# A nanobody against a Streptacidiphilus three-helix bundle protein

This site poses a problem of mixed chemistry: hydrophobic side chains lie among charged ones on a helical surface, beside an acidic, proline-rich stretch. A binder has to cover the greasy part without stranding charges. The target is a three-helix bundle dimerization domain-containing protein from Streptacidiphilus, possibly just one domain of it. All structures and binding outcomes here are computed, with no experiment behind them.

Target sequence: MPDESPHAAALDIPPDAPPEESPGEPPDEPPDESPDDGAVRDVTVRLETAYRDRCSPEQVSAAVSAAFEKFKDSRIRDFVPVLAERSARVALDGQARAGQRP

Starting nanobody: QVQLQESGGGSVQAGGSLTLSCAASGYISSIRLIGWFRQAPGKENEGVAAIRIRSGRITYADSVKGRFTISRDNAKDTVYLRMNSLKPEDTAIYYCASGARDPETGMWNYYWGQGTQVTVSS

Predicted structure:
Amino acid sequence: MPDESPHAAALDIPPDAPPEESPGEPPDEPPDESPDDGAVRDVTVRLETAYRDRCSPEQVSAAVSAAFEKFKDSRIRDFVPVLAERSARVALDGQARAGQRP
Amino acid sequence: QVQLQESGGGSVQAGGSLTLSCAASGYISSIRLIGWFRQAPGKENEGVAAIRIRSGRITYADSVKGRFTISRDNAKDTVYLRMNSLKPEDTAIYYCASGARDPETGMWNYYWGQGTQVTVSS
Repeated sequence: MPDESPHAAALDIPPDAPPEESPGEPPDEPPDESPDDGAVRDVTVRLETAYRDRCSPEQVSAAVSAAFEKFKDSRIRDFVPVLAERSARVALDGQARAGQRP
Repeated sequence: QVQLQESGGGSVQAGGSLTLSCAASGYISSIRLIGWFRQAPGKENEGVAAIRIRSGRITYADSVKGRFTISRDNAKDTVYLRMNSLKPEDTAIYYCASGARDPETGMWNYYWGQGTQVTVSS
């Protein structure tokens, strides 16, 4: 019987190879992706676009920098950009409300 | 894009227990990080517990370690936070949040639920 079965197919690939280290993954394969050094820049670009009619680029940059600094010692470091973007949006919403309305 | 919906919040006496749920929908296969955050009145938002999806690695904030347990169902679309030995200091709005990686750009996108209130009375 041919062992089509590694790819008989659904069974070749144990679909249940959950966090117990997928079969066929060598120990040196990276287990996960994480936000990288570009997170500050990516958040800044996103918020510059979102607030371009309400806040200056300097206000956006300052809010993002302050937010990342505030959370830099977070225990769950991969989530620093999540916290920072949320915090920067709150700050910018407050500045936009105080400065001008549509 | 990913949508997150929390449930299970409420009021409880100190020493009690609650379990929060976070149902994820949309492009859940793009999620790489998922966890719970909380914001108490007058305080900054803080991470409570998180799972890295591929490895299953879990990290807790020191203030909840030993009392809270994060877990994920087999279908991989729901994440739970079991909270035991609750204290008044645990009173907060609890948010489910995730980080997902856009396969086209490599850019990370962050998604939040609307939050669920947990109130712990003396």

Numbering runs sequentially along each chain, with no antibody scheme. Mutations are always in the binder, and each variant is built on and compared with the running best.

## The CDR2 and CDR3 edges

The first variant combines R52K and W108S. Binder Arg52 forms a salt bridge with target Asp78, and Trp108 makes a backbone hydrogen bond to target Arg46. With both mutations, predicted binding appears enhanced, and this becomes the running best. In a shifted pose, Lys52 keeps the bridge and reaches target Asp28 and Glu29, while Ser108 adds a backbone bond to target Asp42. Better charge pairing or reduced bulk could be responsible.

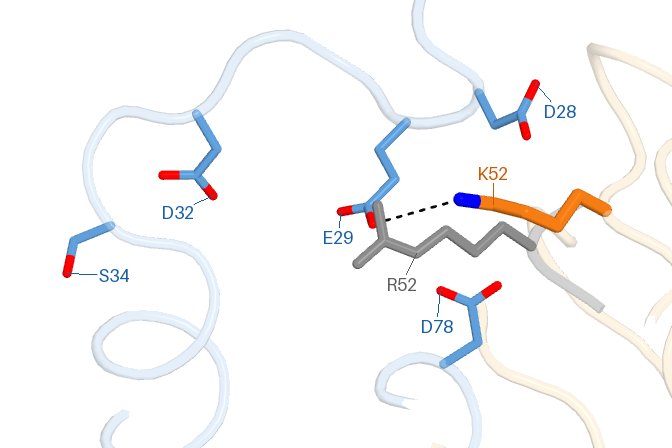
R52K near target Asp28, Glu29 and Asp78, with the old side chain gray, the new one orange and target residues blue. Each close-up shows one of several predicted models, with close polar atoms joined by dashes; the text follows the consensus of the predictions, so the two can differ.

Next come R57S and S108W. Binder Arg57 has no lasting contact, while Ser108 bonds through its backbone to target Asp42 and Arg46. The computed verdict is much worse. Ser57 finds no partner, and the restored tryptophan lies against target Glu33 without those bonds. Their loss may matter, though the effect of removing Arg57 cannot be separated out.

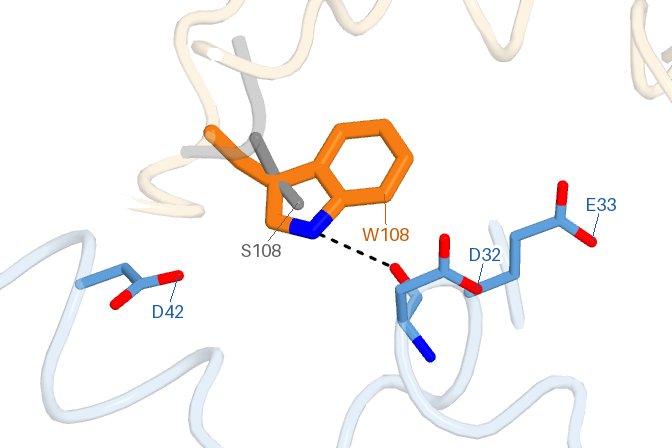
S108W with target Asp32, Glu33 and Asp42.

G106Y puts a ring where binder Gly106 only grazes target Asp42. The modelled consequence is essentially no difference, so glycine stays. Tyrosine also just brushes Asp42, suggesting that its bulk goes unused.

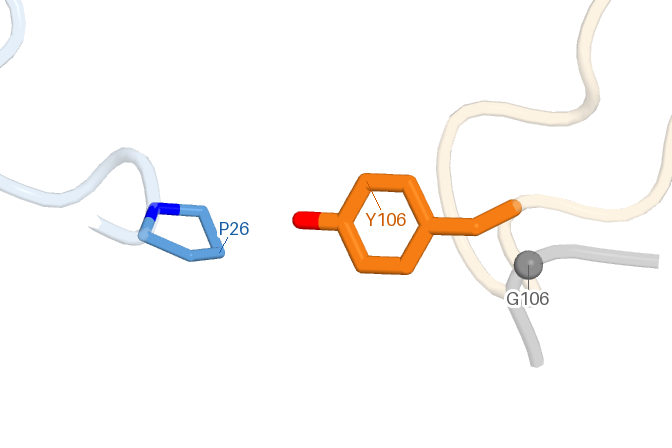
G106Y with target Pro26.

R57A and I58A trim CDR2 residues that have no persistent target contact. Predicted binding strength shrinks sharply. The alanines find no partners either, the pose moves, and binder Glu44 stops packing against target Lys70. Local contacts do not explain this, though the old residues might support the loop, or Arg57 might offer long-range attraction to the acidic stretch.

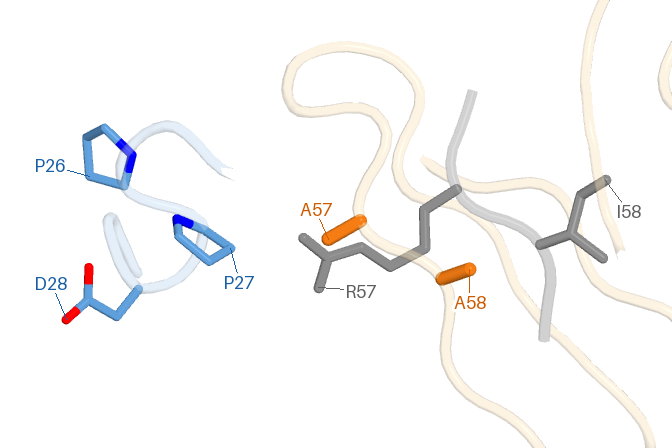
R57A and I58A with target Pro26, Pro27 and Asp28.

Y110W enlarges binder Tyr110, which rests on target Pro81, Val82 and Glu85. Modelled binding appears about unaffected, and tyrosine is retained. Tryptophan trades Glu85 for target Phe79, while binder Phe37 moves from target Phe79 and Val82 to Arg86. The gains and losses plausibly cancel.

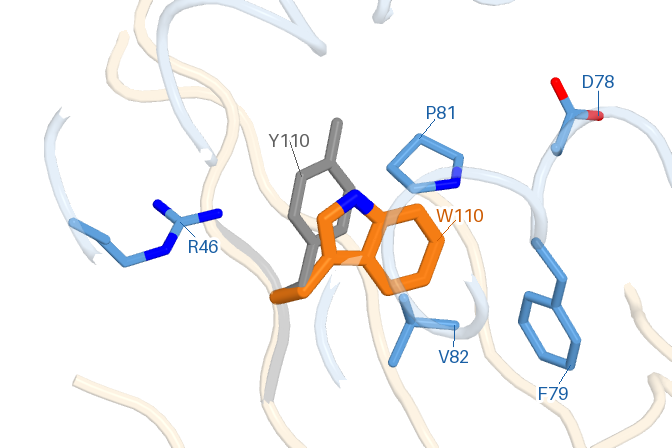
Y110W with target Arg46, Asp78, Phe79, Pro81 and Val82, the old binder laid onto the new pose.

N109S shortens binder Asn109, which packs against and hydrogen bonds to target Arg46. The predicted verdict is an improvement, making this the running best. Serine keeps both interactions, and neighbouring Ser108 gains a further hydrogen bond to target Asp42. The smaller residue may let the loop settle more closely.

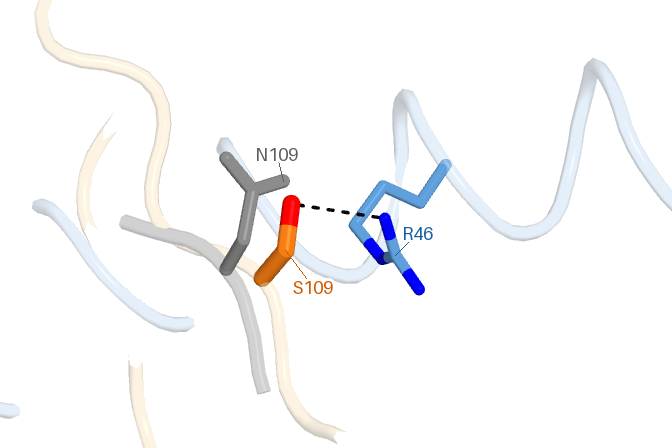
N109S beside target Arg46.

## CDR1 opposite target Asp78

L33R introduces a positive charge where binder Leu33 packs against target Asp78. The computed consequence is a large loss. Arginine bonds to the backbone of Asp78 instead of forming a salt bridge, and the shifted pose pulls binder Ser108 off target Asp42. A nearby acid evidently does not guarantee a useful ion pair.

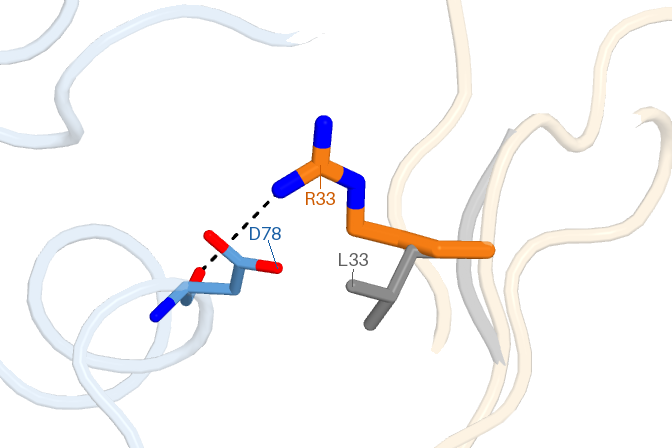
L33R at target Asp78, the old binder laid onto the new pose.

L33D puts a negative charge in place of the same leucine against target Asp78. Predicted binding strength falls steeply. Asp33 sits close to a like charge, binder Lys52 stops packing on Asp78, and Ser108 loosens from target Asp42. Repulsion probably contributes, but the results for both charges suggest a preference for nonpolar packing.

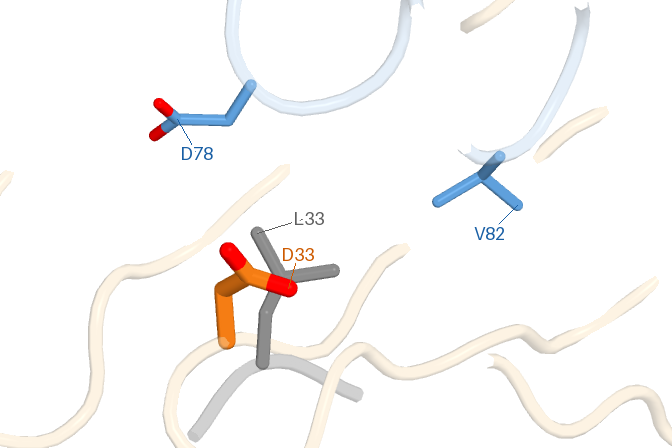
L33D with target Asp78 and Val82.

## CDR3 and its neighbouring loops

M107W comes with Y111F. Binder Met107 lies on target Asp42 and Val45, while Tyr111 only skims target Arg46. With this pair, modelled binding appears greatly diminished. Trp107 also reaches target Arg41, but Phe111 has no stable contact, and Ser108 loses packing and a hydrogen bond at Asp42. The indole may displace the loop, although neither mutation is tested alone.

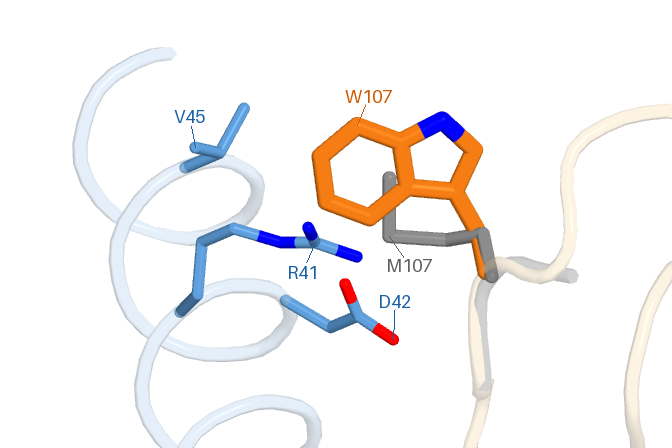
M107W with target Arg41, Asp42 and Val45, the old binder laid onto the new pose.

Y111R alone replaces the binder tyrosine that skims target Arg46. The computed verdict is worse. Arginine finds no regular partner, and binder Ser108 no longer packs on target Asp42. Tyrosine may help shape CDR3, but the contacts say little.

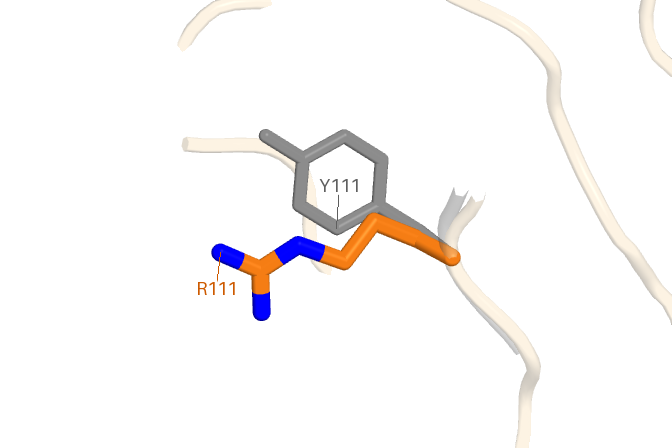
Y111R, the old binder laid onto the new pose, with no target residue close enough to draw.

R32I is paired with Y110F. Binder Arg32 has no lasting contact, and Tyr110 now covers target Val43, Pro81, Val82 and Glu85. The predicted consequence is a loss. Ile32 meets target Glu33, Phe110 misses Val43, and binder Ser108 loosens from target Asp42. Either mutation could be behind the shifted pose.

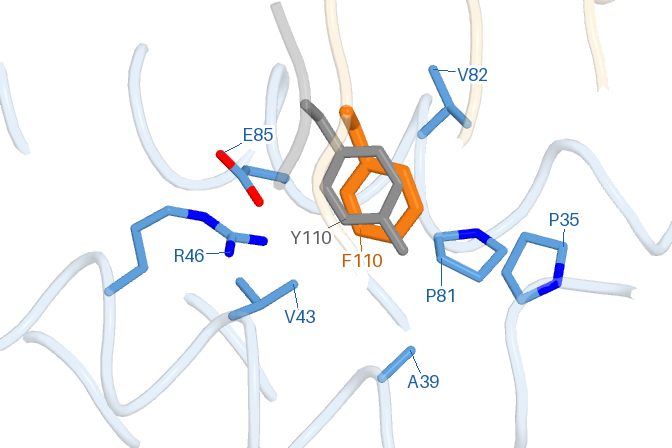
Y110F with target residues including Val43, Pro81, Val82 and Glu85.

A50P and G106R alter binder Ala50, which touches target Phe79, and Gly106, which grazes target Asp42. Expected binding strength drops a long way. Pro50 adds contact with target Ile76, Arg106 merely brushes target Pro30, and binder Ser108 again slackens at Asp42. Proline could distort its strand, or arginine could redirect CDR3.

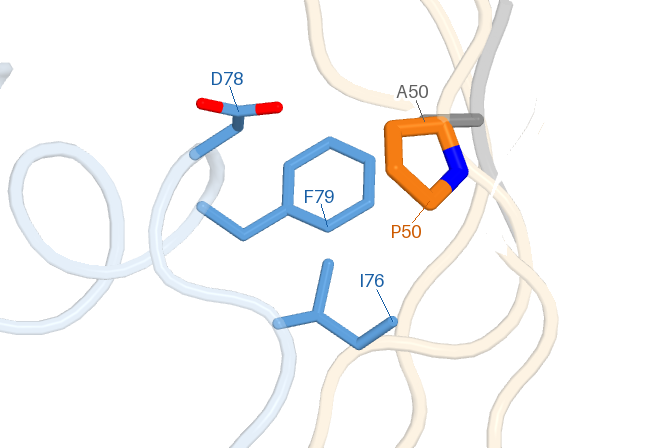
A50P with target Ile76, Asp78 and Phe79, the old binder laid onto the new pose.

Y110F by itself removes just the hydroxyl from the binder ring covering target Val43, Pro81, Val82 and Glu85. Predicted binding appears much diminished. The Val43 contact goes, as does the packing of binder Ser108 on target Asp42. The hydroxyl may help seat the ring, although it shows no hydrogen bond to the target. The milder loss in the earlier pair suggests that R32I partly compensated.

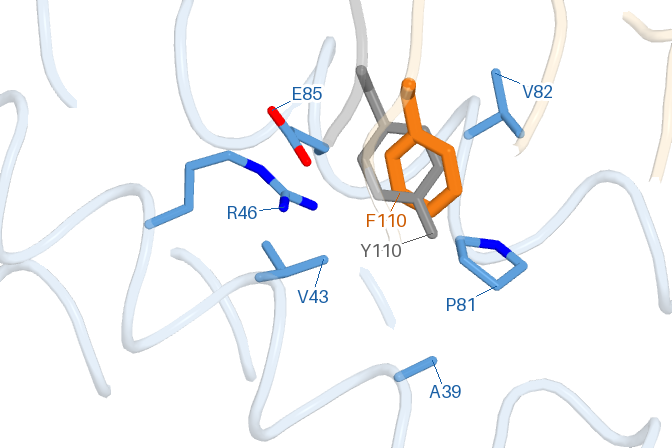
Y110F with target Ala39, Val43, Arg46, Pro81, Val82 and Glu85.

Y110M substitutes a flexible chain for that tyrosine and its contacts from target Val43 to Glu85. The modelled verdict is worse. Methionine keeps only target Pro81 and Val82, and binder Met107 leaves target Val45. Reduced coverage is a likely cause, but it does not explain why phenylalanine fares worse still.

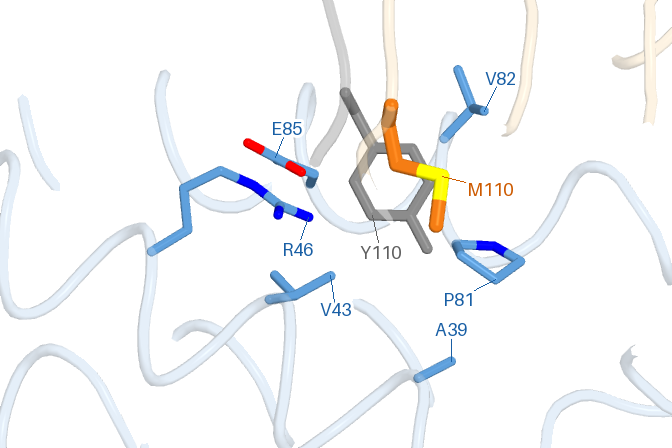
Y110M with target residues including Val43, Pro81, Val82 and Glu85.

## The surface around target Phe79

L33F puts an aromatic ring in place of the binder leucine touching target Asp78. The computed consequence is a gain, and this becomes the running best. Phe33 spans target Asp78, Phe79 and Val82. As the pose shifts, binder Phe37 and Tyr95 gain interactions with target Arg86, and Glu44 reaches target Phe71. Broader hydrophobic coverage seems to outweigh the reduced contact of binder Ser108 with target Asp42.

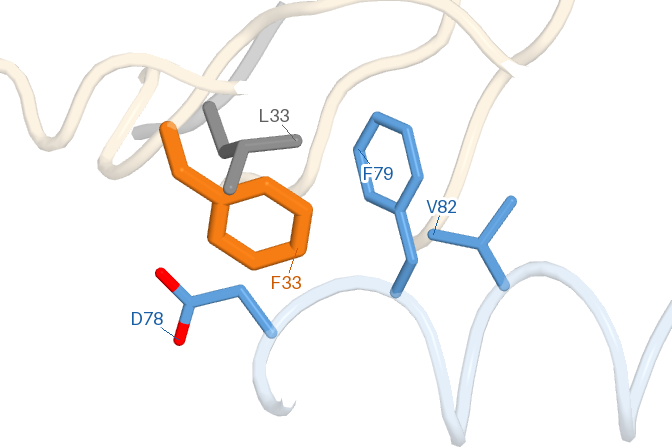
L33F with target Asp78, Phe79 and Val82.

G35A adds a methyl group where binder Gly35 lightly touches target Phe79. Predicted binding strength shrinks greatly. Alanine does pack on Phe79, but the binder moves and gives up the newly gained interactions with target Arg86 and Phe71. Glycine probably leaves room for the ring to nest closely.

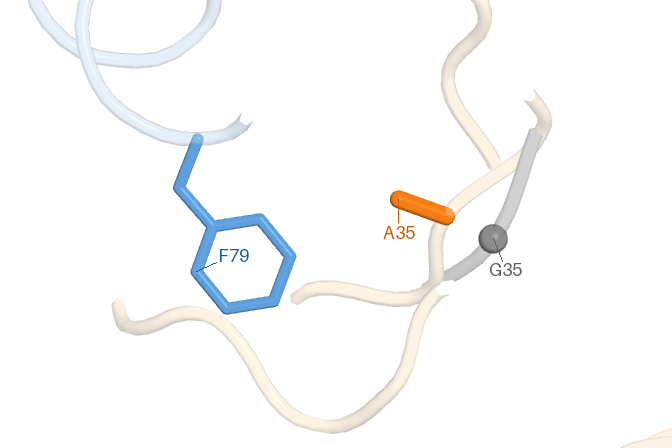
G35A beside target Phe79, the old binder laid onto the new pose.

G35M and M107N change that same glycine beside target Phe79 and the binder methionine on target Asp42 and Val45. With both present, modelled binding appears diminished. Met35 takes over Asp78 and Phe79 on the target from binder Phe33, while Asn107 has no stable contact. Crowding and lost packing may both contribute. The drop is smaller than with G35A, so size alone is not the explanation.

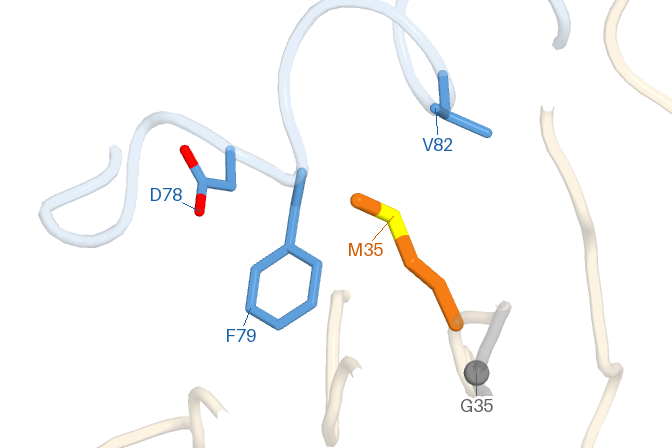
G35M with target Asp78, Phe79 and Val82, the old binder laid onto the new pose.

A97V comes with Y110A. Binder Ala97 touches target Phe79, and Tyr110 covers target Val43, Pro81 and Val82. The predicted verdict is far worse. Val97 adds Val82, but Ala110 retains only that residue, and binder Trp112 leaves target Glu85 and Arg89. Losing the ring is a plausible cause, though valine's share is unknown.

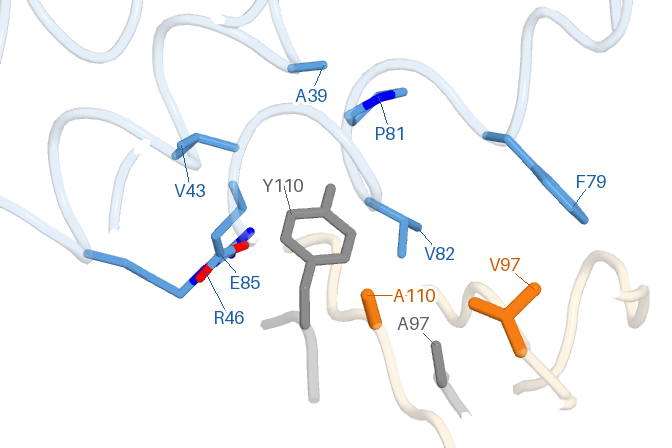
Y110A and A97V with target residues including Val43, Phe79, Pro81 and Val82.

## What this target wants

The best design carries L33F, R52K, W108S and N109S. It is predicted to bind far better than the starting nanobody, with a confidently modelled interface.

Final sequence: QVQLQESGGGSVQAGGSLTLSCAASGYISSIRFIGWFRQAPGKENEGVAAIKIRSGRITYADSVKGRFTISRDNAKDTVYLRMNSLKPEDTAIYYCASGARDPETGMSSYYWGQGTQVTVSS

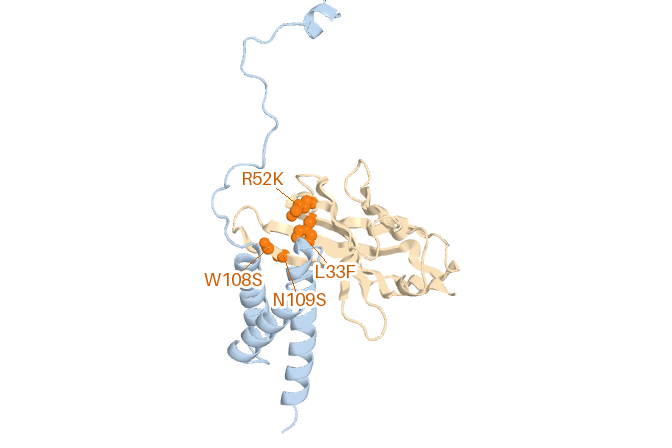
The final complex, with the target pale blue, the binder pale orange and side chains that differ from the start as orange spheres.

The predictions favor nonpolar coverage of target Phe79, Pro81, Val82 and Leu83. Binder Phe33, Phe37 and Ala97 surround Phe79, with glycine at 35 apparently leaving it space. Position 110 does best with a large aromatic bearing a polar group: tyrosine is retained, and tryptophan is about level in an earlier background.

Around that core, the model pairs binder Lys52 with target Asp78, Glu44 with target Lys70, and Asp62 with target Arg75. Binder Tyr95 and Trp112 lie against target Arg86, though these framework contacts are never mutated. Along target Asp42, Val45 and Arg46, the favored CDR3 has methionine at 107 and small polar serines at 108 and 109.

The predictions argue against a charge at binder position 33, a side chain at 35, and phenylalanine or smaller residues at 110. They also advise caution with binder Arg57, Ile58 and Tyr111, since every variant altering them loses predicted binding despite their scant contact with the target.